Student: The target is a RelE/ParE family toxin from a type II toxin-antitoxin system of an unclassified Rhizobium.

Its sequence: MKRIVLSADAAGYIEREKAYLMKANPRAAATTLRRLQAAFRMLAAHPNAGSPVLPLTGRRRFVEAPYVIDYRVEADAILISAIRHGRQQGTVLDFDEDDDFEVPGDS

The starting design, a 66-residue minibinder: PPAYVDADTYLSLNTLEQAVVSLEREPDEEVFRMALGAFEGLKRDGIRIAPDLERRMERLIRFYQQ

Predicted structure:
């Protein structure tokens, strides 16, 4: 089973979600963290469970409602690159930051 | 990119913290089992737990293992 590592962006999201849920109740925060951990462990055991995001980029996406997990499969690890909240209506998930995909001019 | 963190360690530490806060507000056997699982896993893996958090968890263990 591969190691699972979090990017700074993914860890930051989890901190913010934890703080948000803690306002409602700490039990919800703890339970949500365990659900995310279980999802990450499932991805380590089944790296292809998510869907490719863009062909040939190696980026994959897994939905653990209401969360969307972006990840990559590396030689010895699953890298969790981003986590975000999906739309409540079950529509196609939007990228929050379209401007982050403007790297064709690579400088 | 910035340094990555191990997901299991990160989530176990945060789960322990939140579960301890929850248990200090109201008793709950399921939340206690989550906290205990995280605590024992971290100890088994040699991960340092903040001394205050460790003491609070040890107090809860004594309460629940009467």
């Amino acid at each position: 089973m591969k190691r699972i590592v979090l990017s700074a962006d993914a860890a930051g999201y989890i901190e913010r979600e934890k703080a948000y849920l803690m306002k409602a109740n700490p039990r919800a925060a703890a339970t949500t963290l365990r659900r995310l951990q279980a999802a990450f462990r499932m991805l380590a055991a089944h790296p292809n469970a998510g869907s490719p995001v863009l062909p040939l980029t190696g980026r994959r996406r897994f939905v653990e409602a209401p969360y969307v997990i972006d990840y990559r499969v590396e030689a010895d690890a699953i890298l969790i690159s981003a986590i975000r909240h999906g739309r409540q209506q079950g529509t196609v998930l939007d990228f929050d930051e379209d401007d982050d995909f403007e790297v064709p001019g690579d400088s | 990119p910035p340094a990555y963190v191990d997901a299991d360690t990160y989530l176990s530490l945060n789960t322990l913290e939140q579960a301890v806060v929850s248990l200090e507000r109201e008793p709950d056997e399921e939340v206690f089992r989550m906290a205990l699982g995280a605590f024992e896993g971290l100890k088994r893996d040699g991960i340092r737990i903040a001394p205050d958090l460790e003491r609070r968890m040890e107090r809860l263990i004594r309460f629940y293992q009467q």

How does it sit?

Tutor: All structures and effects here come from computed models, not measurements. The binder's opening loop runs beside the target strand carrying Ile4 and Leu6. Its first helix lies across the target's helices, and its second reaches target Arg27 through Arg34. Each trial is compared with the parent, the best design so far.

Student: Binder Tyr4, in the opening loop, rests on target Val5, Leu6, Ser7 and Leu79. Does Tyr4 to Glu tighten or loosen binding?

Tutor: Seemingly neither, in the prediction. Glu keeps only the Val5 contact, so the ring appears dispensable.

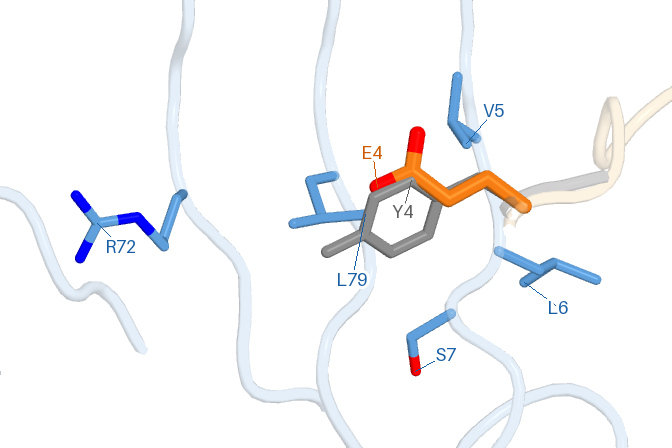
Tyr4 to Glu near target Val5, Leu6, Ser7 and Leu79, with the old side chain gray, the new one orange and target residues blue. In every panel, a dashed line is a polar contact in that particular model; the text goes by what most predictions agree on, which may be fewer bonds.

Student: In the binder's first helix, Leu11 sits against target Ile14, Leu33, Gln37 and Phe40. What affinity change is expected for Leu11 to His?

Tutor: A large predicted decrease, with no dependable placement of the binder. This mostly hydrophobic patch probably accommodates a polar ring poorly.

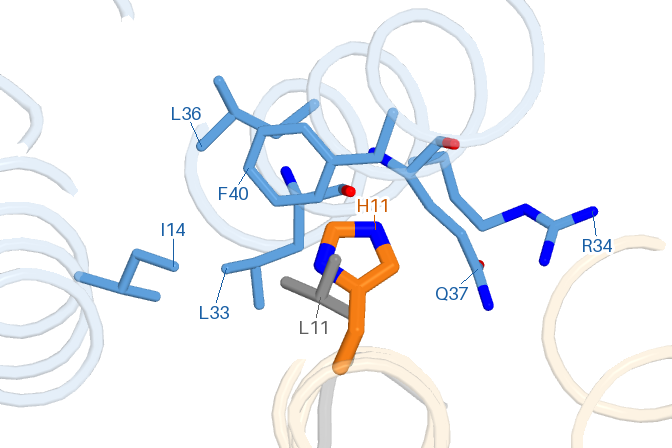
Leu11 to His, overlaid on the parent's pose, near target Ile14, Leu33, Gln37 and Phe40.

Student: Binder Asp8 hydrogen-bonds to target Gln37 and forms a salt bridge with Arg41. How does Asp8 to His compare with the parent?

Tutor: Its predicted affinity falls short. His retains hydrogen bonding to Gln37 but loses the salt bridge, suggesting that negative charge matters here.

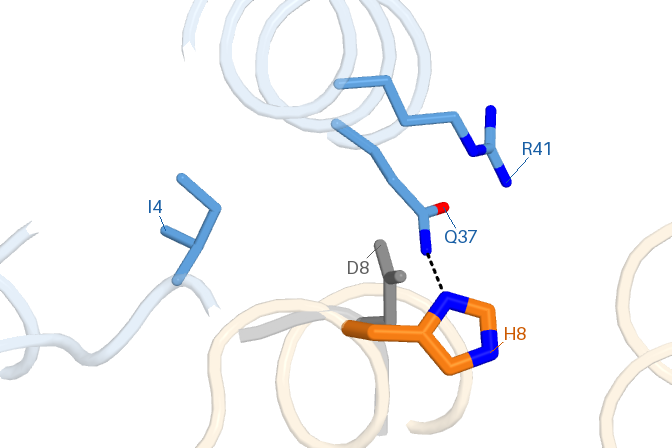
Asp8 to His near target Gln37 and Arg41.

Student: Binder Arg25 ends the first helix against target Pro26. Does binding survive Arg25 to Gln intact?

Tutor: Yes, as modelled. Gln only grazes Pro26, so that contact probably contributes little.

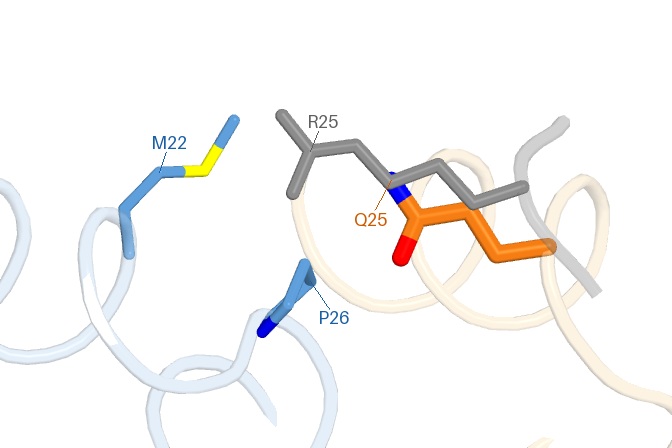
Arg25 to Gln near target Met22 and Pro26.

Student: Binder Val5 touches target Leu6, and their backbones share a hydrogen bond. Is Val5 to Tyr expected to increase affinity?

Tutor: No, little change is expected. The backbone bond, which needs no particular side chain, persists, while Tyr packs against target Ala11 instead.

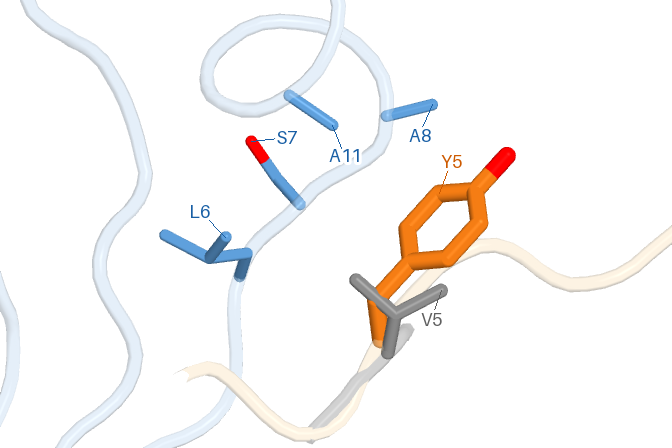
Val5 to Tyr near target Leu6 and Ala11.

Student: Binder Asn14 leans on target Lys18 and hydrogen-bonds to it. Is Asn14 to Glu worth it?

Tutor: Not for binding, which is predicted to stay level. Glu forms a salt bridge with Lys18 and touches target Leu33, but also approaches target Glu15. Attraction and repulsion may cancel.

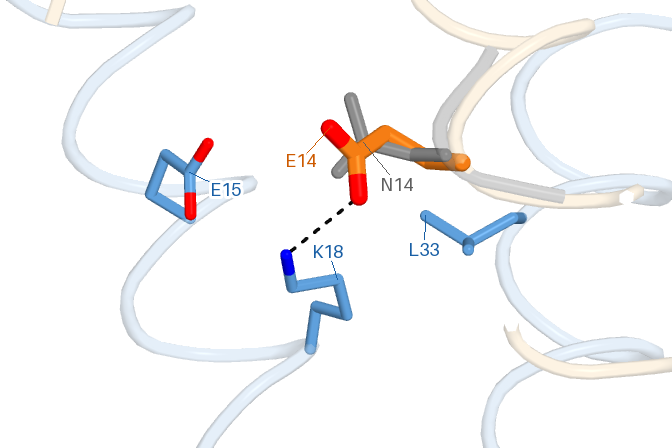
Asn14 to Glu near target Glu15, Lys18 and Leu33.

Student: Binder Ala19, in the first helix, just brushes target Ala30. Does Ala19 to Phe tighten or loosen binding?

Tutor: It loosens it, by the look of the prediction, and the binder's position becomes uncertain. There may be too little room for a ring.

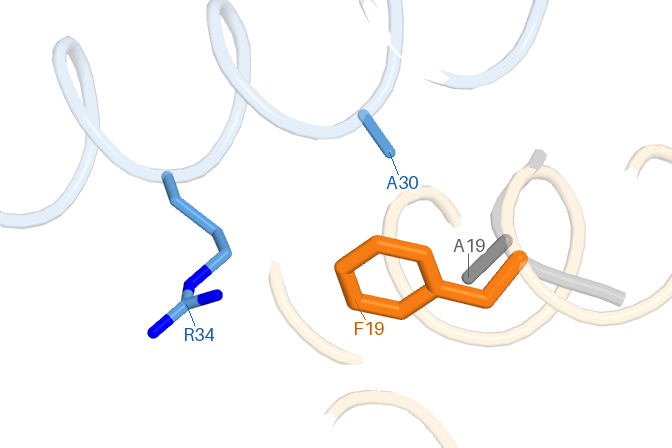
Ala19 to Phe near target Ala30 and Arg34.

Student: Binder Gln18 lies among target Lys18, Met22, Ala29, Ala30 and Leu33. What affinity change is expected for Gln18 to Asn?

Tutor: A decrease is expected. Asn touches only Lys18 and Met22. Its amide, held closer to the backbone, may suit this largely nonpolar surface poorly.

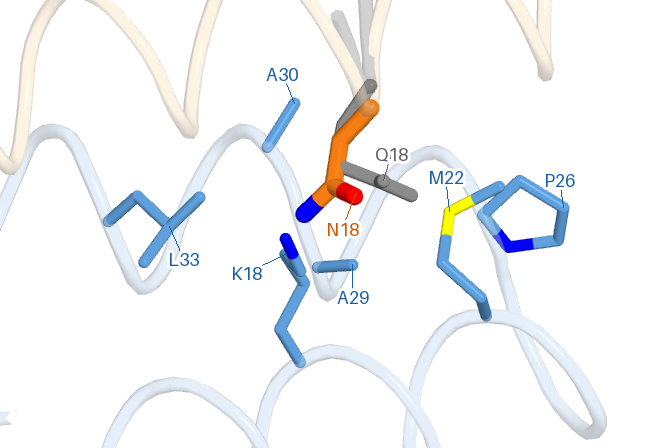
Gln18 to Asn near target Lys18, Met22, Ala29, Ala30 and Leu33.

Student: Binder Met34, in the second helix, covers target Ala30, Thr31 and Arg34. How does Met34 to Phe, together with Gln18 to Met, compare with the parent?

Tutor: It matches the parent closely in predicted affinity. Both new side chains touch the same target residues as the old ones, so the pair seems to preserve the packing.

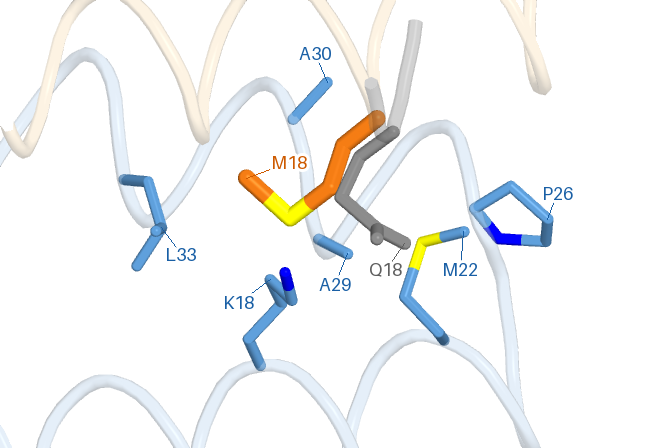
Gln18 to Met near target Lys18, Met22, Ala29, Ala30 and Leu33.

Student: Back to binder Tyr4, beside the target strand, and Arg25, on target Pro26. Does binding survive Tyr4 to Met with Arg25 to Gly?

Tutor: Yes, it is predicted to stay intact. Met touches target Val5, Ser7 and Leu79, while Gly makes no lasting contact. Again, both positions look tolerant.

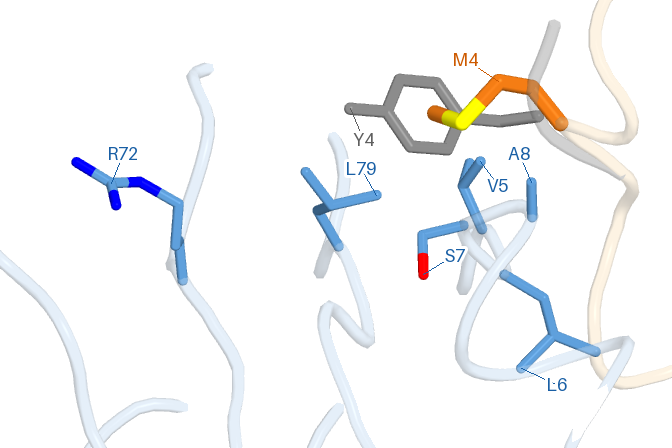
Tyr4 to Met near target Val5, Leu6, Ser7 and Leu79.

Student: Binder Asp6, in the opening loop, only skims target Ile4. Is Asp6 to Ser expected to increase affinity?

Tutor: No, a decrease is expected. Ser skims Ile4 too, so direct contact does not explain it. However, binder Tyr4 leaves target Leu6 and Ser7, and binder Tyr10 loses its hydrogen bond to target Ala11. Asp6 may help shape the loop and the start of the helix.

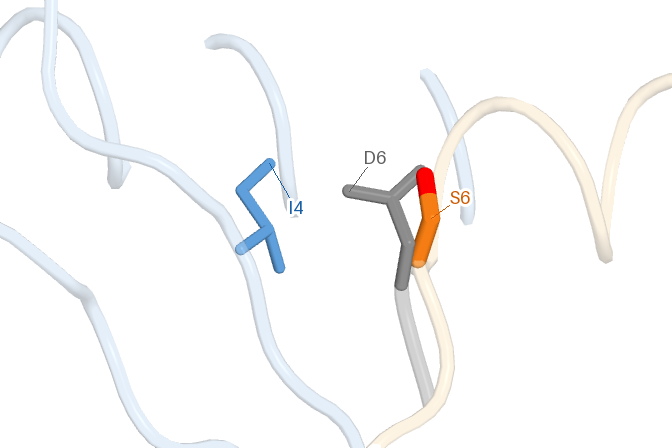
Asp6 to Ser near target Ile4.

Student: Binder Tyr10 packs against target Leu6, Ala11, Ile14 and Glu15, hydrogen-bonding to Glu15 and the Ala11 backbone. Is Tyr10 to Asn worth it?

Tutor: Probably not. Predicted binding falls sharply, and no reliable arrangement emerges. Asn is presumably too short to replace either the ring's packing or the hydroxyl's reach.

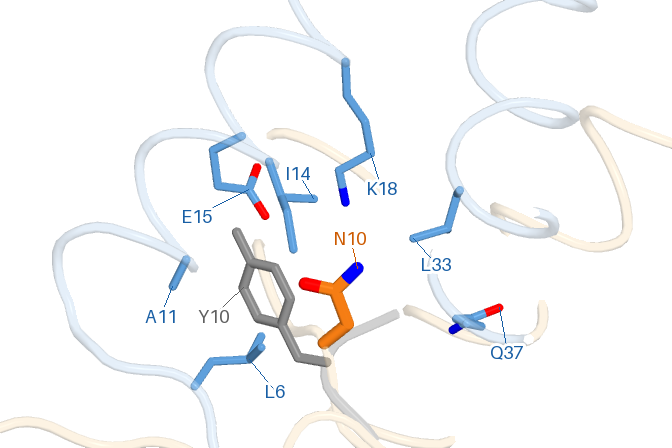
Tyr10 to Asn near target Leu6, Ala11, Ile14 and Glu15.

Student: Binder Asp8 pairs with target Arg41, and Asp28, between the binder's first two helices, with target Arg27. Does Asp8 to Gly with Asp28 to Asn tighten or loosen binding?

Tutor: It loosens it greatly in the model, leaving the docking uncertain. Both salt-bridging charges go, and Gly may destabilize the helix. The earlier His result suggests Asp8 is involved, but the two effects cannot be separated.

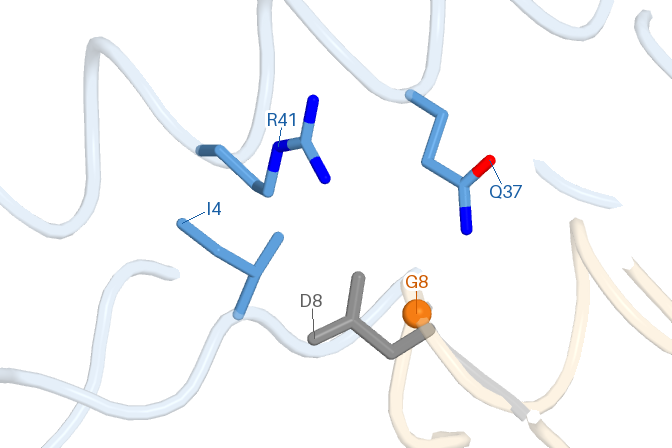
Asp8 to Gly near target Gln37 and Arg41.

Student: Binder Thr15, midway along the first helix, makes only glancing contact with target Ala30, Leu33 and Arg34. What affinity change is expected for Thr15 to Ile?

Tutor: A large predicted increase, and this becomes the parent. Ile packs against target Leu33, Arg34 and Gln37, and binder Ala7 now reaches target Phe40. The larger, nonpolar side chain probably fills space that Thr left open.

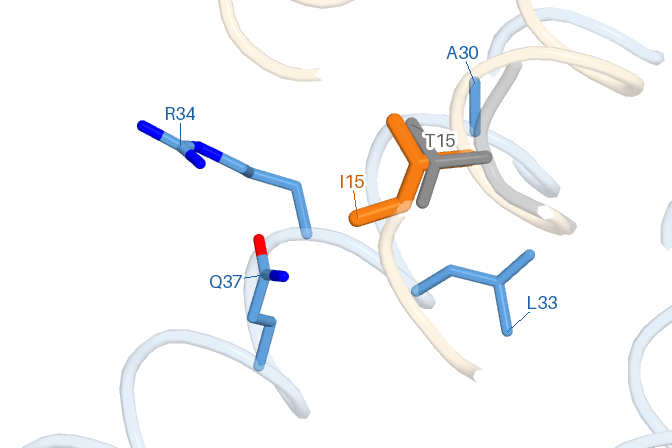
Thr15 to Ile near target Ala30, Leu33, Arg34 and Gln37.

Student: Binder Val31, in the second helix, rests on target Arg27. How does Val31 to Trp compare with the new parent?

Tutor: It falls short in predicted affinity. Trp adds contact with target Ala30, but binder Ile15 loses target Gln37, and binder Ser22 and Arg25 leave target Pro26. The bulky ring may shift the first helix.

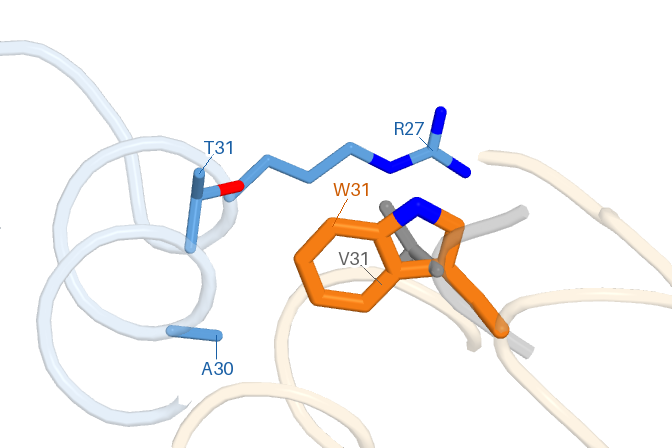
Val31 to Trp near target Arg27, Ala30 and Thr31.

Student: In this parent, binder Val5 only lightly touches target Ile4, Val5 and Leu6. Does binding survive Val5 to Glu?

Tutor: Yes, and it is predicted to improve, so the replacement joins Ile15 in the parent. Glu forms a salt bridge with target Arg3, a likely source of the gain that Val and Tyr cannot supply. The bridge from binder Glu17 to target Lys18 is lost.

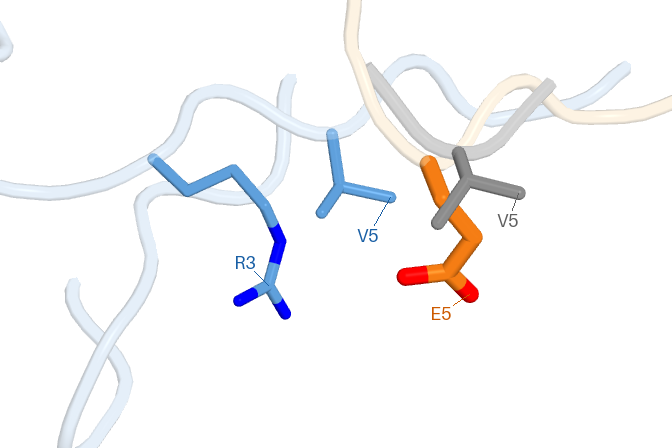
Val5 to Glu near target Arg3 and Val5.

Student: Binder Gln18 now touches target Lys18, Ala29 and Ala30, and binder Val31 still meets target Arg27. Is Gln18 to Ala with Val31 to Ile expected to increase affinity?

Tutor: Yes, an increase is expected, and both are kept. Ala retains the two target alanines, and Ile stays on Arg27. Binder Tyr10 regains its contacts with target Ala11 and the Glu17 bridge returns, though binder Leu11 leaves target Leu33. The helix may settle better, but neither replacement can be credited alone.

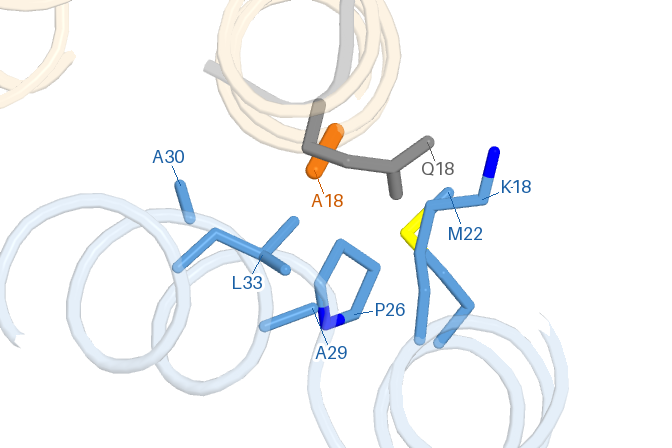
Gln18 to Ala near target Lys18, Ala29 and Ala30.

Student: Which design is best overall?

Tutor: That one, carrying Val5 to Glu, Thr15 to Ile, Gln18 to Ala and Val31 to Ile. Its modelled interface is confident, and its predicted binding is far better than the starting design's.

Its sequence: PPAYEDADTYLSLNILEAAVVSLEREPDEEIFRMALGAFEGLKRDGIRIAPDLERRMERLIRFYQQ

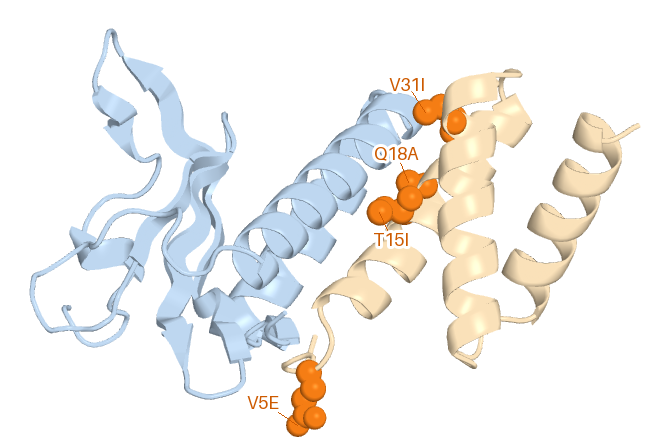
The final complex, with the target pale blue, the binder pale orange and side chains that differ from the start as orange spheres.

Student: What does this target want from a binder?

Tutor: The predictions favor a first helix anchored by Tyr10, Leu11 and Ile15. Tyr10 offers a ring and hydroxyl around target Ala11 and Glu15. Leu11 and Ile15 offer aliphatic bulk to the surface around target Ile14, Leu33 and Phe40.

They also favor acidic binder side chains facing target arginines: Asp8 for Arg41, and Glu5 for Arg3, although that bridge does not persist in the final model. Binder Asp6 is worth keeping despite its scant contact. Ala18 and Ile31 are favored as a pair, while binder positions 4 and 25 tolerate variety.

They weigh against His at binder position 11, Asn at 10 or 18, removing the charge at 8, and bulky rings at 19 or 31.